Side-chain chemistry at the interface between a minibinder and KhpA

The helical face of KhpA, a bacterial RNA-binding protein, poses a problem of mixed chemistry. Isoleucine, leucine and aromatic side chains lie among lysines and arginines, so a binder must cover nonpolar surface without stranding the neighbouring charges away from water.

Target sequence: MDTDITQGPDKDFVEYIVKQIVTRPEEVEVSRSVDEMGVLLTLKVAKEDMGRIIGKSGQTAKAIRILIRIIGSKNNARVNLKIMEPDGQEVSFGGDDFGDFGSEESGSGSDML

Starting 66-residue minibinder: QPSLRYLYYLFSEPYSTPRRVLEEGDEELFAYIADEDETEDDVRAAVALAKRMRSRVFAELVAANQ

All structures here are predicted, and every effect on binding is a judgement computed from the modelled interface, not a measurement. Each trial mutates the current lead, initially the starting design. Mutated residues always belong to the binder, and the residues they contact belong to the target.

Trial 1. Leu7Tyr and Leu49Trp enlarge two leucines, the first resting on target Tyr16, the second on Ile17, Ala63 and Leu67. The variant ranks lower. Tyr7 adds Phe13 and Ile17, and Trp49 reaches Ile21, Thr60 and Ile64, but binder Phe11 loses target Phe13. The larger rings may disturb the surrounding fit.

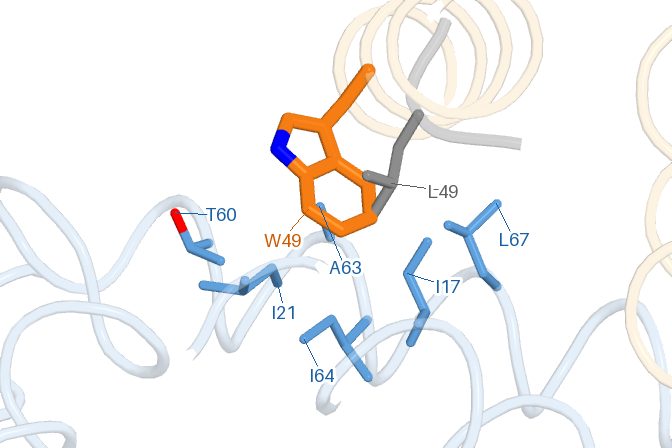
Leu49Trp near target Ile17, Ile21, Ala63 and Leu67, with the old side chain gray, the new one orange and target residues blue. Each close-up shows one of several predicted models, with close polar atoms joined by dashes; a bond that most other predictions lack is treated as absent in the text.

Trial 2. Leu10Phe alters a contact with target Pro9, Asp12 and Phe13, while Ala46Lys replaces a methyl group lying against Ala63, Ile66 and Leu67. Together they are predicted to impair binding severely, and no reliable complex emerges. Burying a long, charged lysine is a plausible cause, although the phenylalanine may contribute.

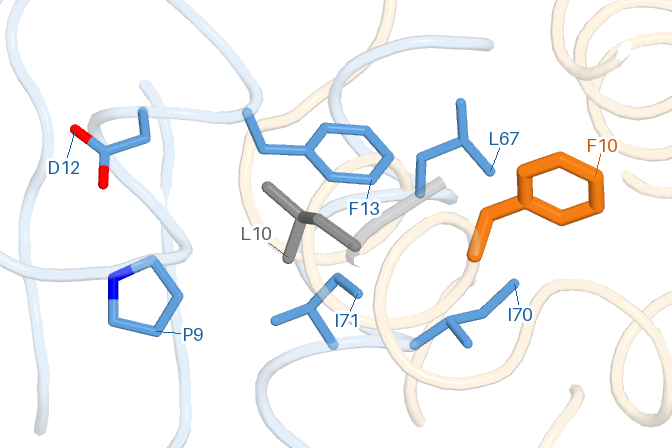
Leu10Phe laid onto the earlier design's pose, near target Pro9, Phe13 and Ile71.

Trial 3. Pro18Met, Ala34Glu, Asp35Phe and Asp42Tyr come together. Pro18 touches target Ile70, Ala34 grazes Arg69, and Asp35 and Asp42 form salt bridges with Arg69 and Lys62, respectively. The combination ranks lower. Met18 adds Ile66, and Tyr42 meets Gln59, Lys62 and the Ser57 backbone, but both aspartate bridges vanish, as does binder Ile33's backbone hydrogen bond to Arg69. A new bridge from binder Glu38 to Lys62 apparently cannot compensate.

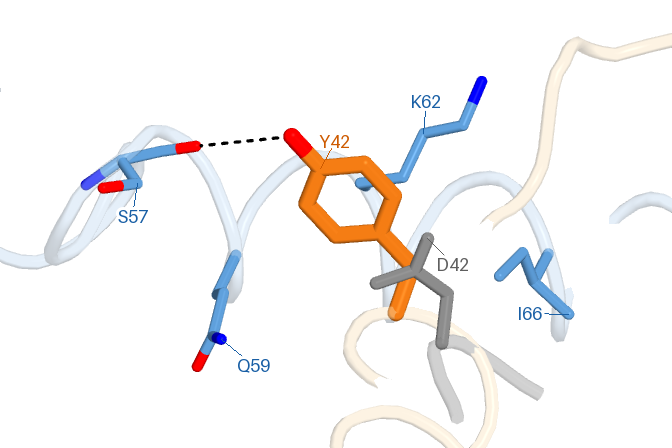
Asp42Tyr with target Ser57, Gln59, Lys62 and Ile66.

Trial 4. Thr17Gln and Val57Thr change residues that lie against target Ile70 and Tyr16, respectively. The pair is predicted to diminish binding. Both contacts persist, and Gln17 also reaches Lys74, so the contacts leave the decline unexplained.

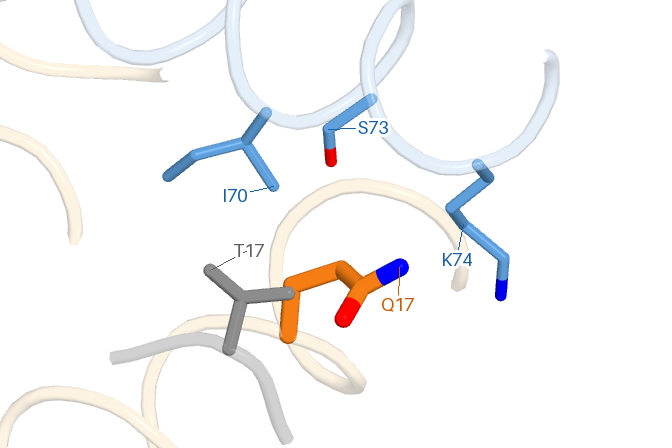
Thr17Gln beside target Ile70, Ser73 and Lys74.

Trial 5. The mutations are Pro2Arg, Leu10Met, Ala31Arg and Asp35Glu. Pro2 touches target Asp12, Leu10 covers Pro9, Asp12 and Phe13, Ala31 has no stable partner, and Asp35 pairs with Arg69. This design ranks below the current lead. Met10 exchanges Asp12 for Ile71 and Glu35 bridges both Arg69 and Arg78, but neither new arginine finds a partner, and binder Tyr6 loses Asp12. Extra positive charge may be unwelcome near this basic face.

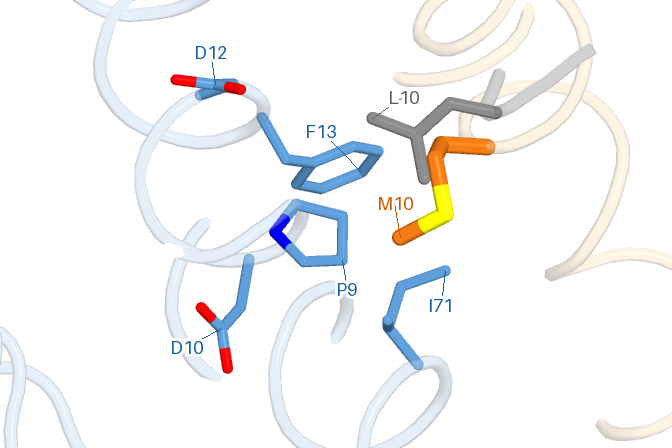
Leu10Met among target Pro9, Asp12, Phe13 and Ile71.

Trial 6. Tyr6Ile replaces a residue that touches target Pro9 and hydrogen-bonds to Asp12, and Phe11Asn replaces a ring set against Phe13, Tyr16 and Ile17. Predicted binding diminishes sharply, with no dependable placement of the binder. A small amide is probably a poor substitute on that nonpolar patch, though the two effects cannot be separated.

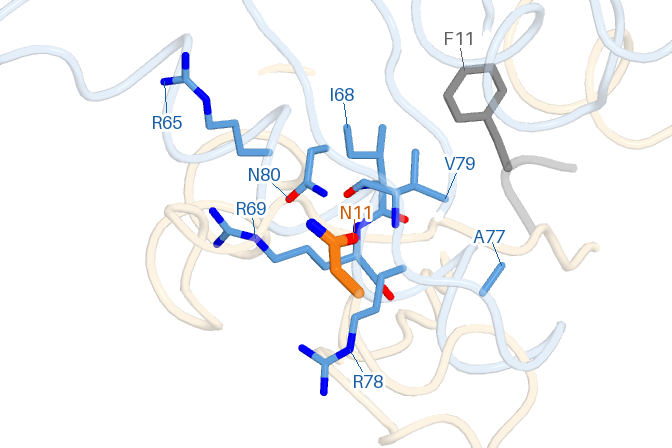
Phe11Asn laid onto the earlier design's pose, with target Arg65, Ile68, Arg69 and Arg78 drawn.

Trial 7. Glu13Leu and Pro18Leu modify the first helix, where Glu13 only brushes target Lys74 and Pro18 rests on Ile70. The pair is predicted to boost binding and becomes the current lead. Leu13 lies against Ile71 and Lys74, Leu18 has no persistent contact, and binder Pro14 now reaches Ile70. Added nonpolar contact or a more regular helix, freed of a proline, could be responsible.

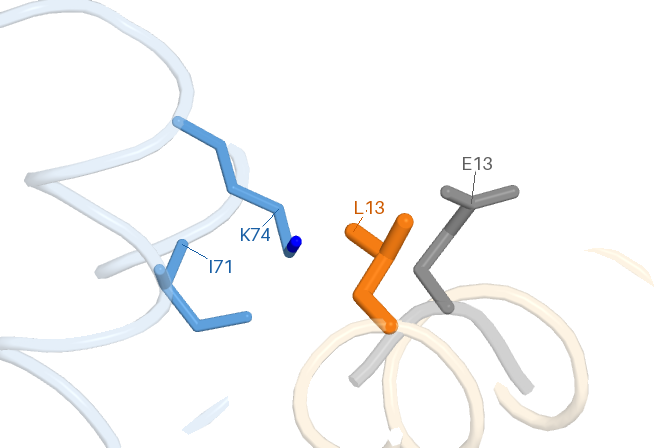
Glu13Leu next to target Ile71 and Lys74.

Trial 8. Pro14Thr changes a residue touching target Leu67 and Ile70, and Ala45Val enlarges one with no lasting contact. The variant ranks higher, and both mutations are carried forward. Thr14 adds Phe13 to the proline's partners, while Val45 reaches Ala63. These modest branched side chains may fill gaps, outweighing the hydrogen bonds lost by binder Ser16 and Tyr32.

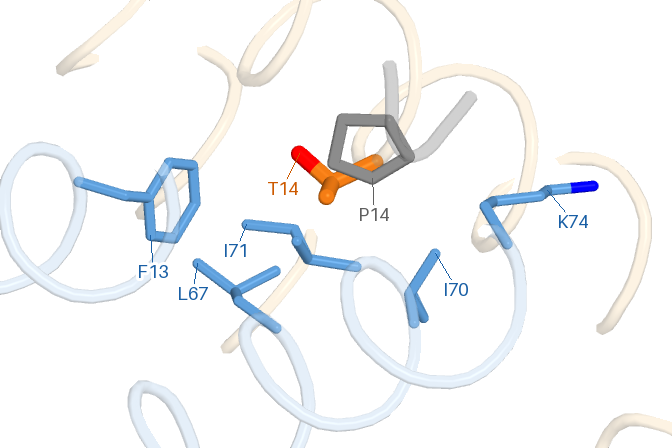
Pro14Thr with target Phe13, Leu67 and Ile70.

Trial 9. Leu13Glu restores the original residue where leucine touches target Lys74, and Val57Ala shortens a side chain resting on Tyr16. The ranking is essentially unchanged, so the current lead stays. Glu13 scarcely meets Lys74, and Ala57 keeps only its backbone hydrogen bond to Tyr16. Neither larger nonpolar side chain seems essential here.

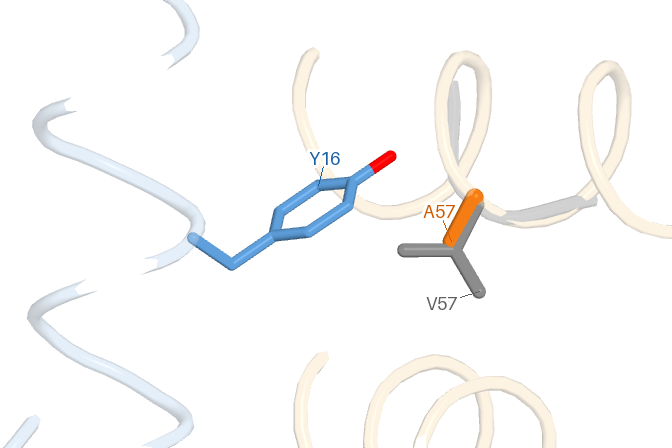
Val57Ala beside target Tyr16.

Trial 10. Leu10Met and Asp35Glu return as a pair, with Leu10 now against target Pro9, Phe13 and Ile71, and Asp35 bridging Arg69. Predicted binding holds about level, and neither is adopted. Both replacements keep those partners, as expected of conservative changes. This casts suspicion on the arginines in trial 5, although the background differs.

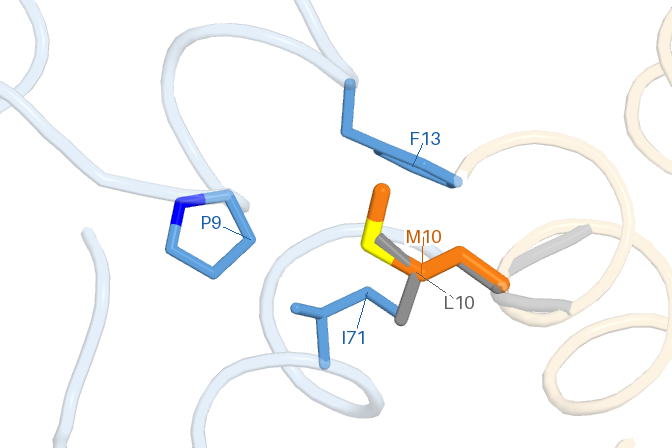
Leu10Met against target Pro9, Phe13 and Ile71.

Trial 11. Ile33Val trims a residue that touches target Ile70 and bonds through its backbone to Arg69, while Leu49Met alters the contact with Ile17, Ala63 and Leu67. The design ranks about equal to the current lead, which is retained. These interactions survive and Met49 adds Ile64, suggesting that both positions accept similar nonpolar side chains.

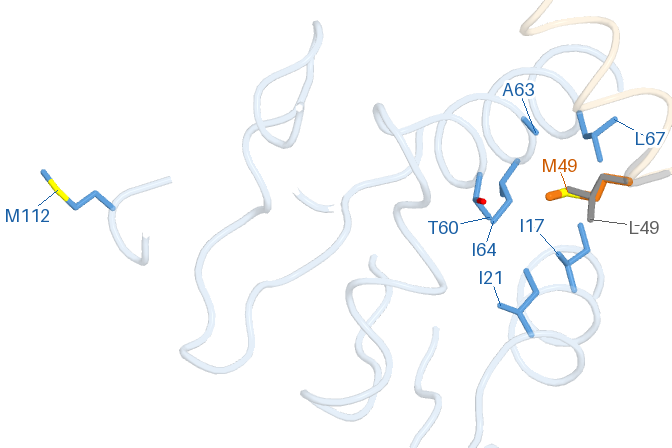
Leu49Met among target Ile17, Ala63, Ile64 and Leu67.

Trial 12. Ala34Glu and Ala50Asn replace alanines that graze target Arg69 and rest on Leu67, respectively. They are predicted to impair binding. Glu34 forms no salt bridge, Asn50 remains against Leu67, and binder Leu49 loses target Ala63. An amide beside leucine may shed water without recovering hydrogen bonds, though Glu34 also featured in the decline of trial 3.

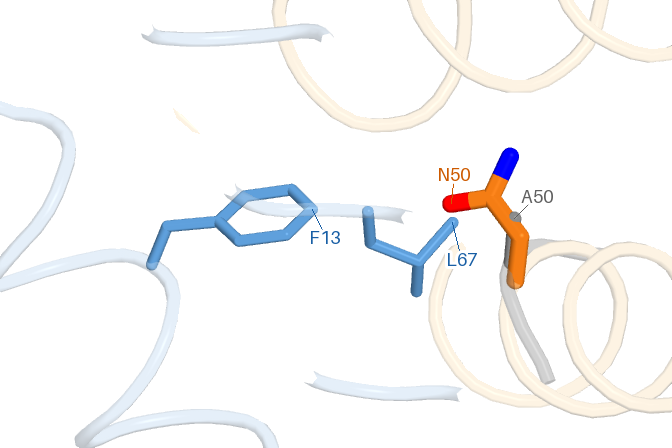
Ala50Asn near target Phe13 and Leu67.

Trial 13. Phe11Trp enlarges the ring on target Phe13, Tyr16 and Ile17, and Asp35Trp replaces a charged partner of Arg69. The result ranks far lower. Trp11 adds Leu67, Trp35 lies against Arg69 and Arg78, and binder Glu36 takes up a bridge to Arg69. Binder Leu18 and Leu49 lose target Ile66 and Ala63, respectively, so the added bulk may disrupt close packing.

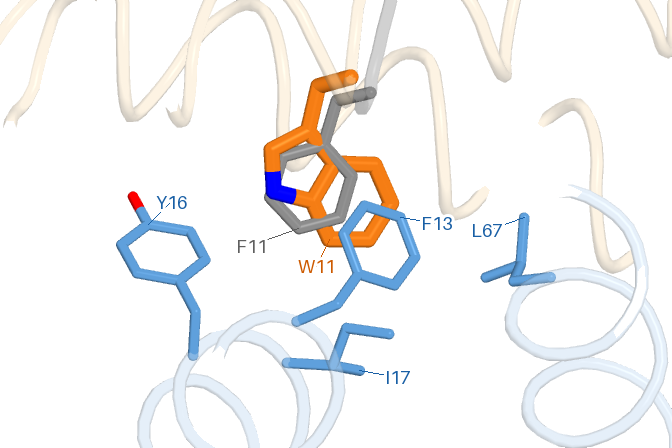
Phe11Trp with target Phe13, Tyr16, Ile17 and Leu67.

Trial 14. Tyr6Met, Leu10Met, Ala34Thr and Glu60Asp are combined. Tyr6 touches target Pro9, Leu10 covers Pro9, Phe13 and Ile71, Ala34 brushes Arg69, and Glu60 hydrogen-bonds to Tyr16. The set is predicted to improve binding and becomes the current lead. Met10 keeps its partners, Asp60 keeps the hydrogen bond, Met6 and Thr34 make only glancing contact, and binder Thr14 gains target Ile71. These small shifts do not reveal which mutation helps.

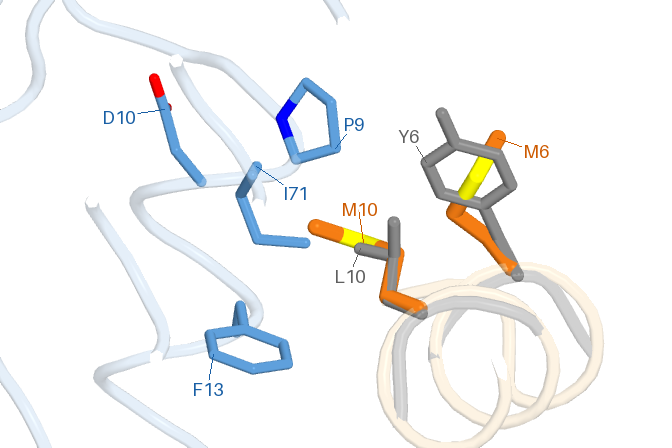
Leu10Met and Tyr6Met near target Pro9, Phe13 and Ile71.

Trial 15. Leu49Arg and Met53Ile alter the third helix, where Leu49 contacts target Ile17, Ala63, Ile64 and Leu67, and Met53 spans Tyr16, Ile17 and Gln20. A large drop in binding is predicted. Arg49 trades all its packing for a hydrogen bond to Thr60, and Ile53 loses Gln20. Placing a charge in this hydrophobic cluster is the likelier cause.

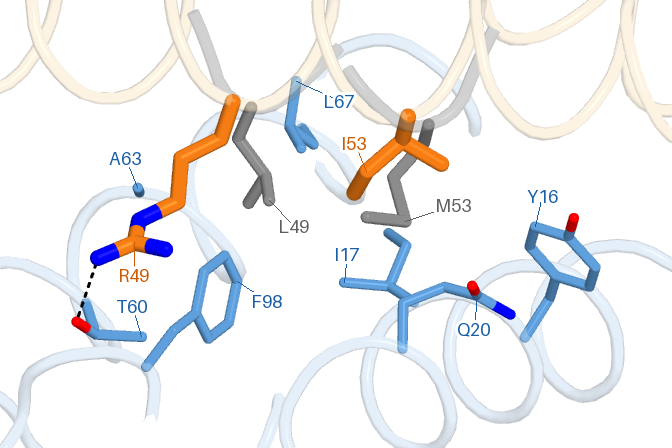
Leu49Arg and Met53Ile with target Tyr16, Ile17, Gln20, Thr60 and Leu67.

Trial 16. Leu13Glu and Val57Ala are tried on the newer background, again changing contacts with target Lys74 and Tyr16. The ranking hardly moves, and the current lead stands. Glu13 now forms a salt bridge with Lys74, and Ala57 still touches Tyr16. An exposed ion pair may be worth about as much as the leucine contact it replaces.

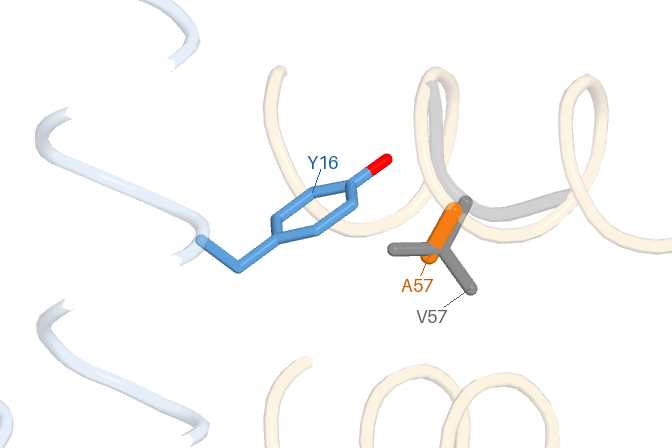
Val57Ala alongside target Tyr16.

Trial 17. Phe11Arg, Leu18Tyr, Asp37Gln and Arg52Trp are introduced together. Phe11 rests on target Phe13, Tyr16 and Ile17, and Leu18 on Ile70, while Asp37 and Arg52 skim Lys62 and Ile21, respectively. The variant ranks much lower. The binder shifts position, and of the new residues only Trp52 makes stable contact, with Gln20 and Ile21. As in trial 6, losing Phe11 is a likely contributor.

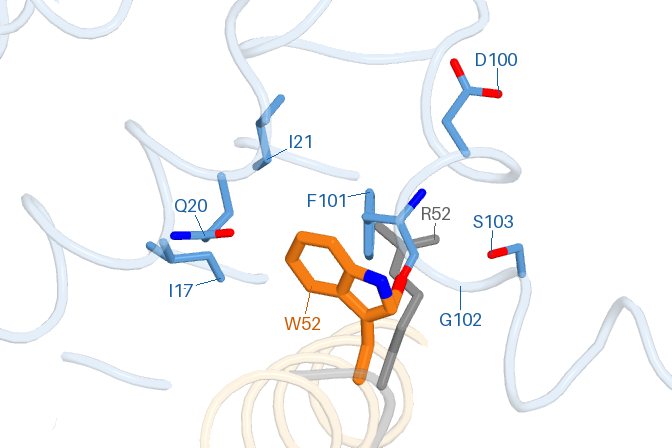
Arg52Trp near target Ile17, Gln20 and Ile21, with the old binder laid onto the new pose.

The best design comes from trial 14 and carries Tyr6Met, Leu10Met, Glu13Leu, Pro14Thr, Pro18Leu, Ala34Thr, Ala45Val and Glu60Asp. It ranks far above the start, and its interface is predicted with confidence.

Final sequence: QPSLRMLYYMFSLTYSTLRRVLEEGDEELFAYITDEDETEDDVRVAVALAKRMRSRVFADLVAANQ

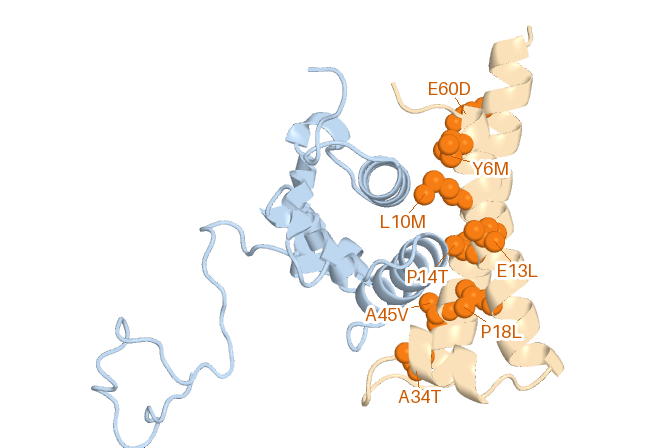
The whole final complex, with the target pale blue, the binder pale orange and side chains that differ from the start as orange spheres.

The predictions favor close nonpolar coverage of target Phe13, Tyr16, Ile17, Ala63, Leu67, Ile70 and Ile71. On the binder, this means phenylalanine at 11, leucine or methionine at 10 and 49, methionine at 53, small branched residues at 14 and 45, and alanine at 46 and 50. Around this core, they favor acidic residues at binder positions 35 and 38 facing target Arg69, a backbone hydrogen bond from position 33 to that arginine, and an acid at 60 for target Tyr16. Binder positions 13 and 57 appear more permissive.

Because mutations came in groups, individual preferences remain inferences. Still, the predictions argue against charges or amides in the nonpolar core, tryptophan at binder positions 11 or 49, and aromatic replacements for the aspartates facing the target's basic residues, even when the larger side chain reaches more of the target.